Designing a minibinder for a bacterial nucleotidyltransferase domain protein

This site poses a problem of mixed chemistry. Oily side chains lie beside charged groups and exposed backbone, so a binder must cover the greasy surface without leaving buried polar atoms short of partners.

The target is a bacterial nucleotidyltransferase domain protein: MIPIDALASELAALCRRHHVRELAVFGSAARGDARPDSDIDLLVEFEPSAQIGFIALARLAHELEALFGRKVDLVPKDGLKARIRDHVLAEAEVIFAA

The starting design is a helical minibinder of 66 residues: SRREEIREEIEELRKLKRYMKKMFYFYVESAEESGDSEAIVAIVKSFFREIRELERVIRRLERLLQ

Backbone model:
Amino acid sequence: MIPIDALASELAALCRRHHVRELAVFGSAARGDARPDSDIDLLVEFEPSAQIGFIALARLAHELEALFGRKVDLVPKDGLKARIRDHVLAEAEVIFAA
Amino acid sequence: SRREEIREEIEELRKLKRYMKKMFYFYVESAEESGDSEAIVAIVKSFFREIRELERVIRRLERLLQ
């Protein structure tokens, strides 16, 4: 369980600093069967005009880990393989939208 | 201490470097699946430019510990 409402203000500020358009939870956390210490699968979409490099992406993942207190598997939407895209998008639950 | 702060910064940068490599392979595999050779070239160029910059910072910090 992720305490989204308790962290919402900090999450929004973090996402805005990193030019995030949308952030969603998927995987076991979205299905509600995650253990309290399991990794969190997050799907990120950036503002279309943002030029997000590898260093910036890594820093975002690290800052999200600090915020949630758990390891984060941050997945960029634009890198999703076609085979799994529909499945991931169908189960994703949005936790921040700009 | 200052030395311990420097060691912690180096470890944080190495953690970022490991994550960058994970994302590099993620993007390359996706571009290969779509057959987009131009994207692969761009991904490779961007990754190596950024990894060299990060390695330069790490080396500078390591010299401070000598």
């Amino acid at each position: 369980m992720i305490p989204i409402d308790a962290l919402a203000s900090e999450l929004a500020a973090l996402c805005r600093r990193h030019h995030v358009r949308e952030l969603a939870v998927f995987g076991s956390a979205a299905r509600g069967d995650a253990r309290p210490d399991s990794d969190i699968d997050l799907l990120v979409e950036f503002e279309p005009s943002a030029q997000i490099g590898f260093i910036a992406l890594a820093r975002l993942a690290h800052e999200l880990e600090a915020l949630f207190g758990r390891k984060v598997d941050l997945v960029p939407k634009d890198g999703l393989k076609a085979r799994i895209r529909d499945h991931v998008l169908a189960e994703a639950e949005v936790i921040f939208a700009a | 201490s200052r030395r311990e702060e420097i060691r912690e910064e180096i470890e944080e940068l190495r953690k970022l470097k490991r994550y960058m490599k994970k994302m590099f392979y993620f993007y390359v595999e996706s571009a290969e699946e779509s057959g987009d050779s131009e994207a692969i070239v761009a991904i490779v160029k961007s990754f190596f430019r950024e990894i060299r910059e990060l390695e330069r910072v790490i080396r500078r910090l390591e010299r401070l510990l000598q």

All structures here are computed, and so is every judgment of whether a change raises, lowers or preserves binding. Mutations are always in the binder, and each mutant is compared with the baseline, the best design so far.

Problem: By your best estimate, does E29D strengthen, weaken or preserve binding?

Solution: It strengthens binding, by this estimate, and becomes the baseline. The shorter acid, on the binder's first helix, keeps its salt bridge with target K81, while binder S30 stops packing against target G79. Aspartate may hold the charge pair with less flexibility, but the contacts show no clear cause.

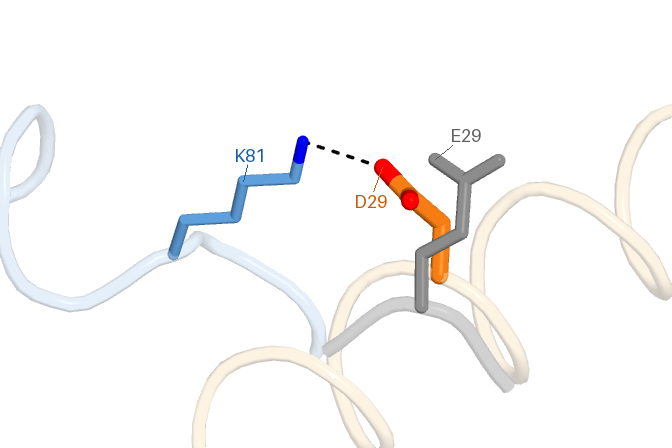
E29D beside target K81, with the old side chain gray, the new one orange and target residues blue. Here and below, any dashes link polar atoms that lie close in one sampled model; the text goes by what most predictions agree on, which may be fewer bonds.

Problem: Should F26H go into the affinity-maturation round?

Solution: No; it is predicted to undermine binding severely. F26, on the first helix, rests on target V75, P76 and G79. Histidine keeps V75 and adds a hydrogen bond to target D73, but gives up the others. Binder Y19 shifts partners, K22 loses its salt bridge to D73, and M23 leaves P76. The new bond apparently cannot repay these losses here.

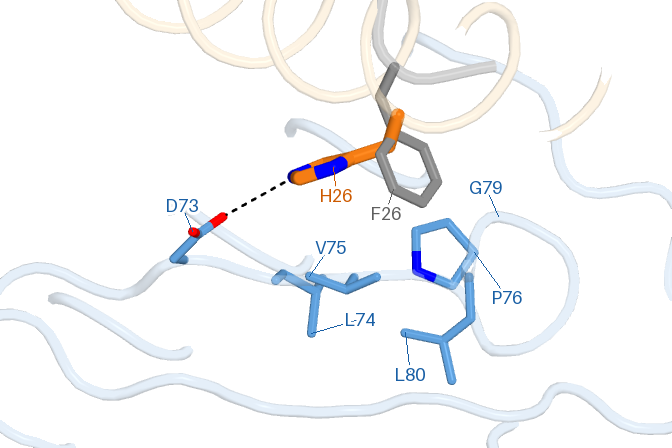
F26H near target D73, V75, P76 and G79.

Problem: Is the Y27F mutant going to bind worse?

Solution: Yes, far worse in the prediction. Y27, also on the first helix, packs against target F54, P76, D78 and G79 and hydrogen-bonds to D78. Phenylalanine gains target L57 but, having no hydroxyl, loses D78. That polar link seems valuable in this baseline.

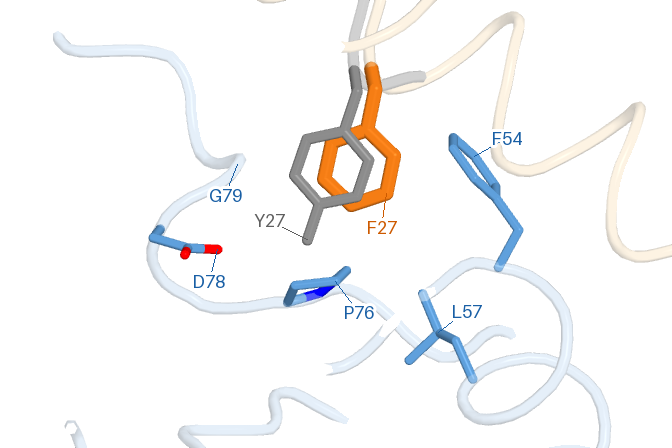
Y27F among target F54, L57, P76, D78 and G79.

Problem: Is binding lower or higher after K15R and I40V?

Solution: Neither; computed binding is essentially the same, and the baseline stands. Either basic side chain at first-helix position 15 only grazes target H62. Position 40, on the second helix, makes no lasting target contact.

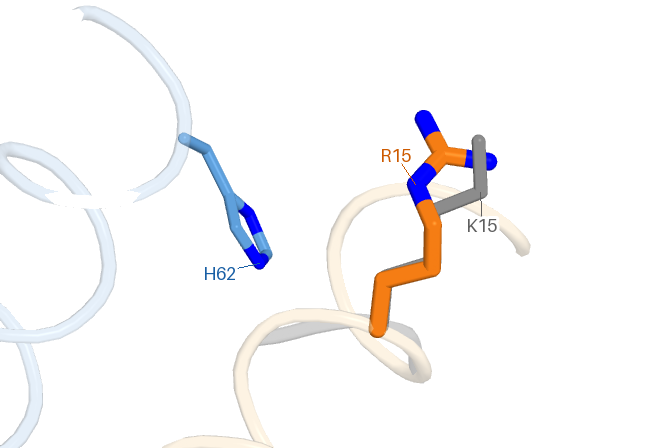
K15R beside target H62.

Problem: Should M20F with S30Y be considered a gain-of-binding mutant?

Solution: No, it is predicted to lose heavily, and its placement is uncertain. In the baseline's first helix, M20 lies against target F54 and I55, and S30 hydrogen-bonds to the backbone of target G79. Larger rings may crowd either spot, but neither mutation can be singled out.

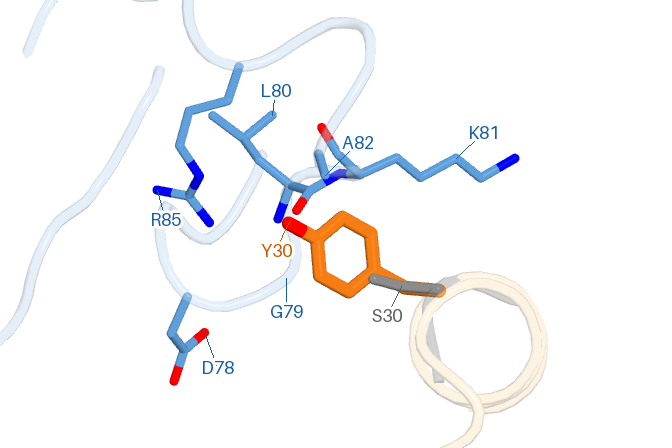
S30Y laid onto the earlier design's pose, near target G79, L80 and K81.

Problem: Would you estimate that F26Y with E33Y strengthens, weakens or preserves binding?

Solution: It weakens binding greatly, by this estimate, and no reliable bound arrangement emerges. F26Y adds a hydroxyl to a ring that sat on a largely nonpolar patch. E33Y, further along the helix, removes the acid that touched target K81 and paired with R83. Either could be responsible.

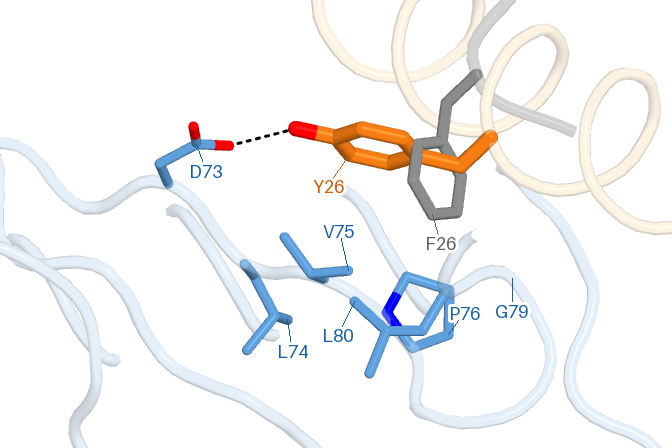
F26Y near target V75, P76 and G79.

Problem: Should F26L with Y27W go forward for affinity maturation?

Solution: No; predicted binding falls sharply. Leucine keeps only target G79, abandoning V75 and P76. Tryptophan still hydrogen-bonds to target D78 and reaches L57, but loses G79. Keeping that bond is apparently not enough when the surrounding packing changes.

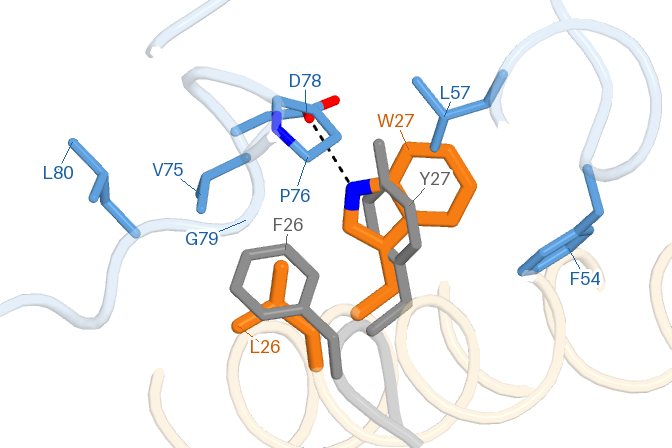
Y27W and F26L near target F54, V75, P76, D78 and G79.

Problem: Will the Y27L mutant bind worse?

Solution: Yes, it is expected to bind worse. Of tyrosine's partners, leucine keeps only target F54, and binder F26 also slips off target P76. Lost packing and the missing D78 bond are plausible causes, though they do not explain why leucine costs less than phenylalanine.

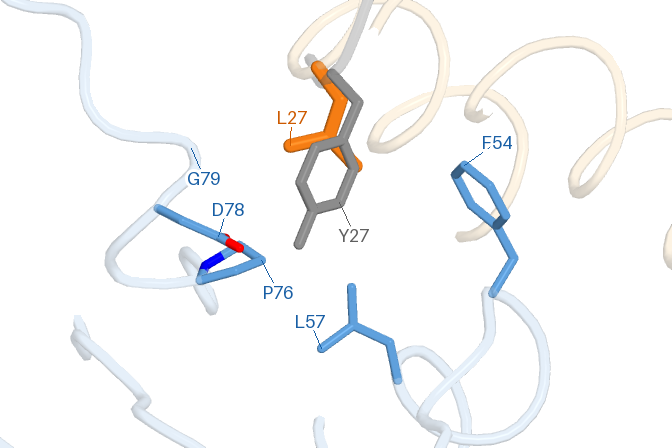
Y27L among target F54, P76, D78 and G79.

Problem: Is binding lower or higher after M23I and Y27H?

Solution: Much lower, as modelled, with no dependable placement on the target. M23, on the first helix, had covered target F54, L57 and P76. Isoleucine stays oily but changes shape, while histidine is shorter and more polar than tyrosine. Their effects cannot be separated here.

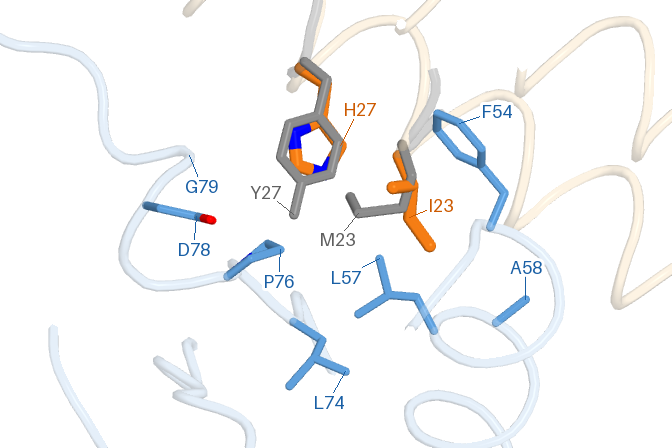
Y27H and M23I near target F54, L57, P76 and D78.

Problem: Does M23I with F26H count as a gain-of-binding mutant?

Solution: Yes, it gains predicted binding and becomes the baseline, with E29D retained. I23 covers target F54, L57 and P76, as methionine did, while H26 trades P76 and G79 for a hydrogen bond to target D73. Binder Y19 exchanges its bond to the target's L74 backbone for bonds to E65 and the V72 backbone. The salt bridges from binder K22 to D73 and binder D29 to K81 disappear.

F26H alone fared far worse, so M23I makes the difference alongside it. Isoleucine holds P76 where methionine let go, which may make the histidine affordable. M23I is not tested alone.

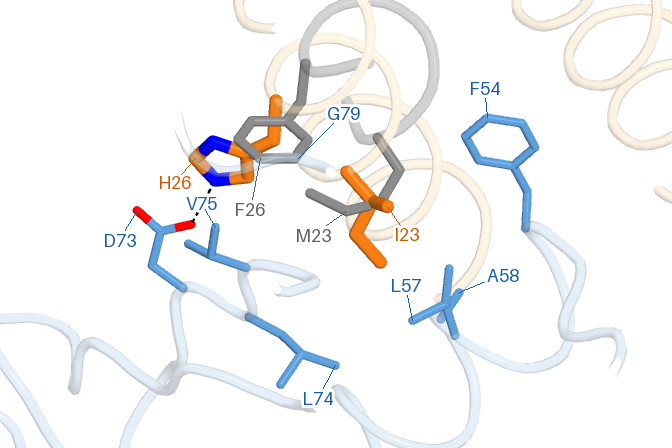
M23I and F26H near target F54, L57, D73 and V75.

Problem: What is your estimate for H26N with S46W: stronger, weaker or preserved binding?

Solution: Far weaker, by this estimate, and the bound geometry is doubtful. Asparagine lacks the ring that met target V75 and D73. Tryptophan adds bulk on the second helix, where serine only brushed target F54. Either might disturb the fit.

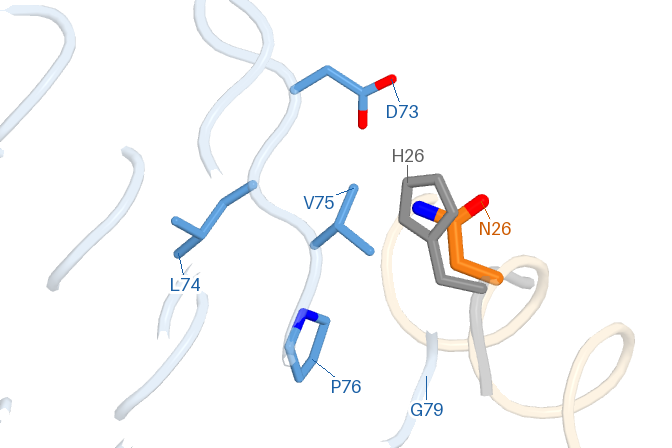
H26N laid onto the earlier design's pose, near target D73 and V75.

Problem: Should K15R go into the affinity-maturation round?

Solution: No; it is predicted to undermine binding. Arginine packs against target H62 as lysine does, but binder L16 loses H62 and Y19 loses target V72. Binder S30 gains a bond to the target's L80 backbone. The bulkier side chain may unsettle its neighbors in this baseline.

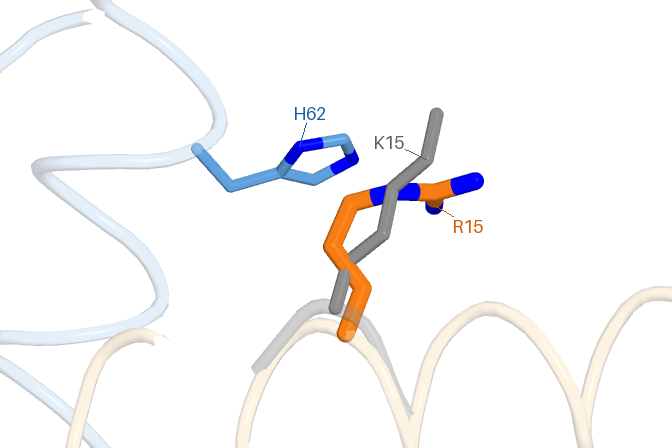
K15R next to target H62.

Problem: Is the mutant carrying D29G and L54V going to bind worse?

Solution: No, about equally in the model, so the baseline stays. D29 now scarcely reaches target K81, leaving glycine little to lose. On the second helix, binder V54 touches target I55, where leucine had no regular partner. Binder L16 loses target H62, and the bonds from Y19 to target V72 and Y27 to target D78 vanish, so none of these seems indispensable.

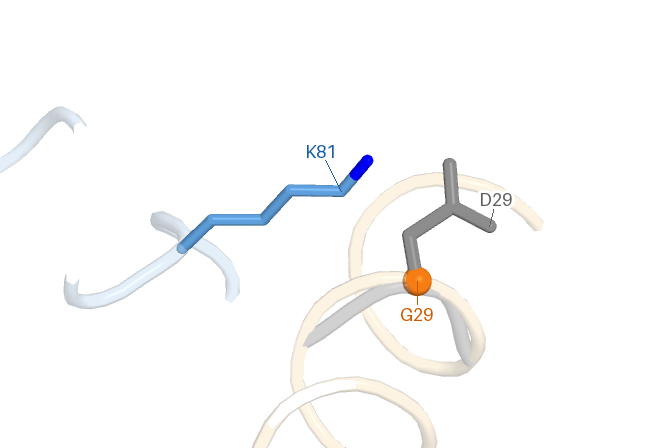
D29G beside target K81.

Problem: Is binding lower or higher after L16E?

Solution: Far lower in the prediction, and the binder finds no trustworthy placement. L16, on the first helix, nestles against target A58, R59 and H62. Although R59 might attract an acid, replacing this oily contact probably forces a charge partly out of water.

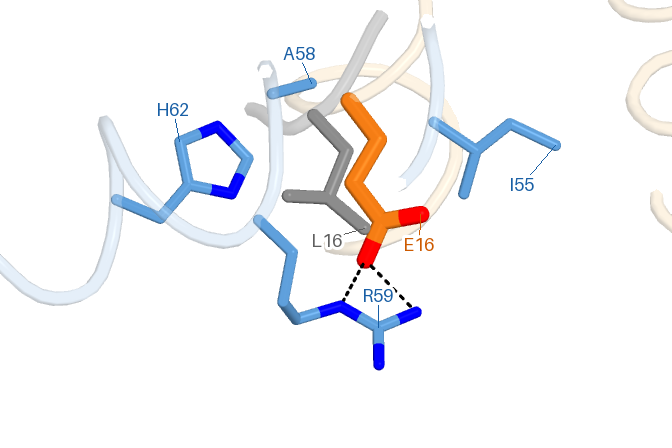
L16E near target A58, R59 and H62.

Problem: Should Y27L be considered a gain-of-binding mutation on the present baseline?

Solution: No, predicted binding is neutral, and tyrosine stays. Leucine loses the D78 hydrogen bond and target L57 and G79, but this time keeps P76 and D78 as well as F54. Binder S30 adds bonds to the target backbone at D78 and L80. These contacts may explain why a previously costly mutation is now tolerated.

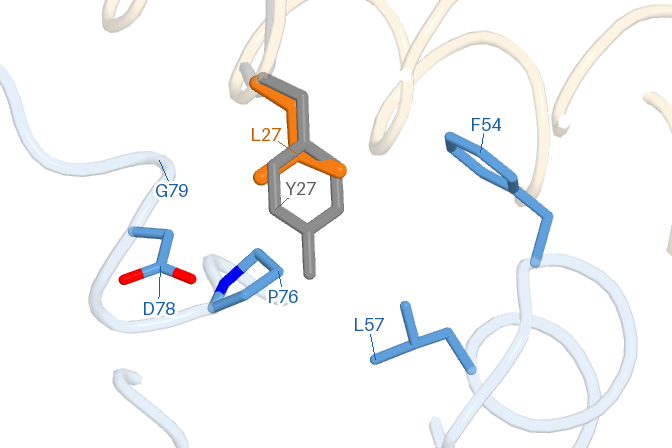
Y27L near target F54, L57, P76 and D78.

Problem: By your estimate, does K15R with I43V strengthen, weaken or preserve binding?

Solution: It weakens binding greatly, by this estimate. Arginine keeps target H62, while binder L16 loses H62 and Y19 loses target V72, as with K15R alone. Position 43, on the second helix, only skims target F54 either way. Valine appears to deepen the loss, but the contacts do not show why.

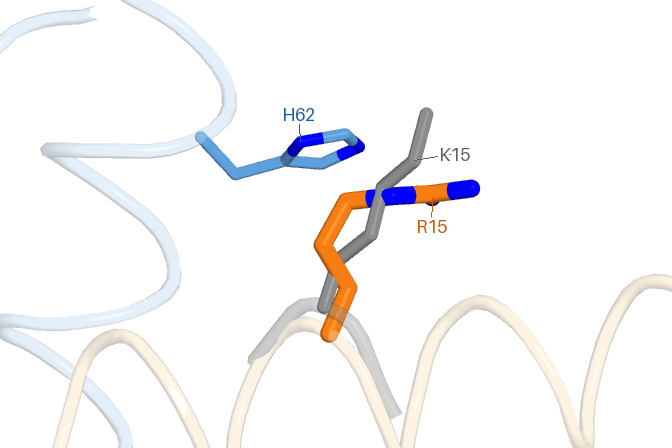
K15R alongside target H62.

The best design carries M23I, F26H and E29D. It has a confidently modelled interface and is predicted to bind far better than the start: SRREEIREEIEELRKLKRYMKKIFYHYVDSAEESGDSEAIVAIVKSFFREIRELERVIRRLERLLQ

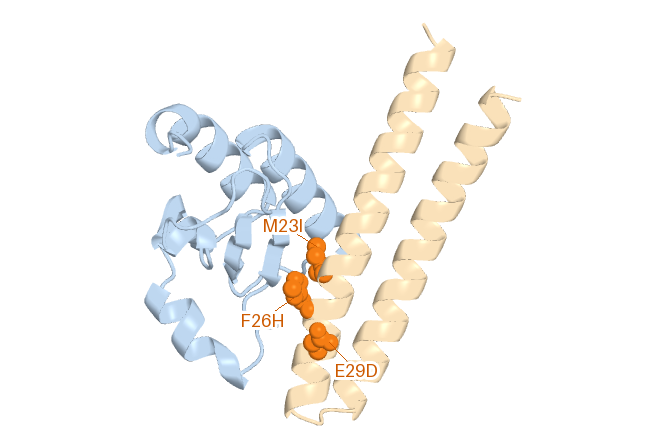
The final complex, target pale blue and binder pale orange, with side chains that differ from the start as orange spheres.

For this target, the predictions favor a nonpolar core with polar contacts around it. Binder M20, I23, F24, Y27 and F47 surround target F54, while L16 supplies an oily side chain against target A58, R59 and H62. At the edges, binder Y19 bonds to target E65 and the V72 backbone, and the acids E33 and E50 meet target backbone at A82 and R83 and at F54 and I55, respectively.

Positions 23 and 26 are best chosen together: histidine facing target D73 is favored with isoleucine at 23, but not with methionine. Tyrosine is the safest choice at 27, though leucine is tolerated in the final setting, where position 29 also seems permissive. The predictions argue against an acid at 16 and arginine at 15 and, less specifically, against the tested pairs that add large rings at 20, 30, 33 or 46.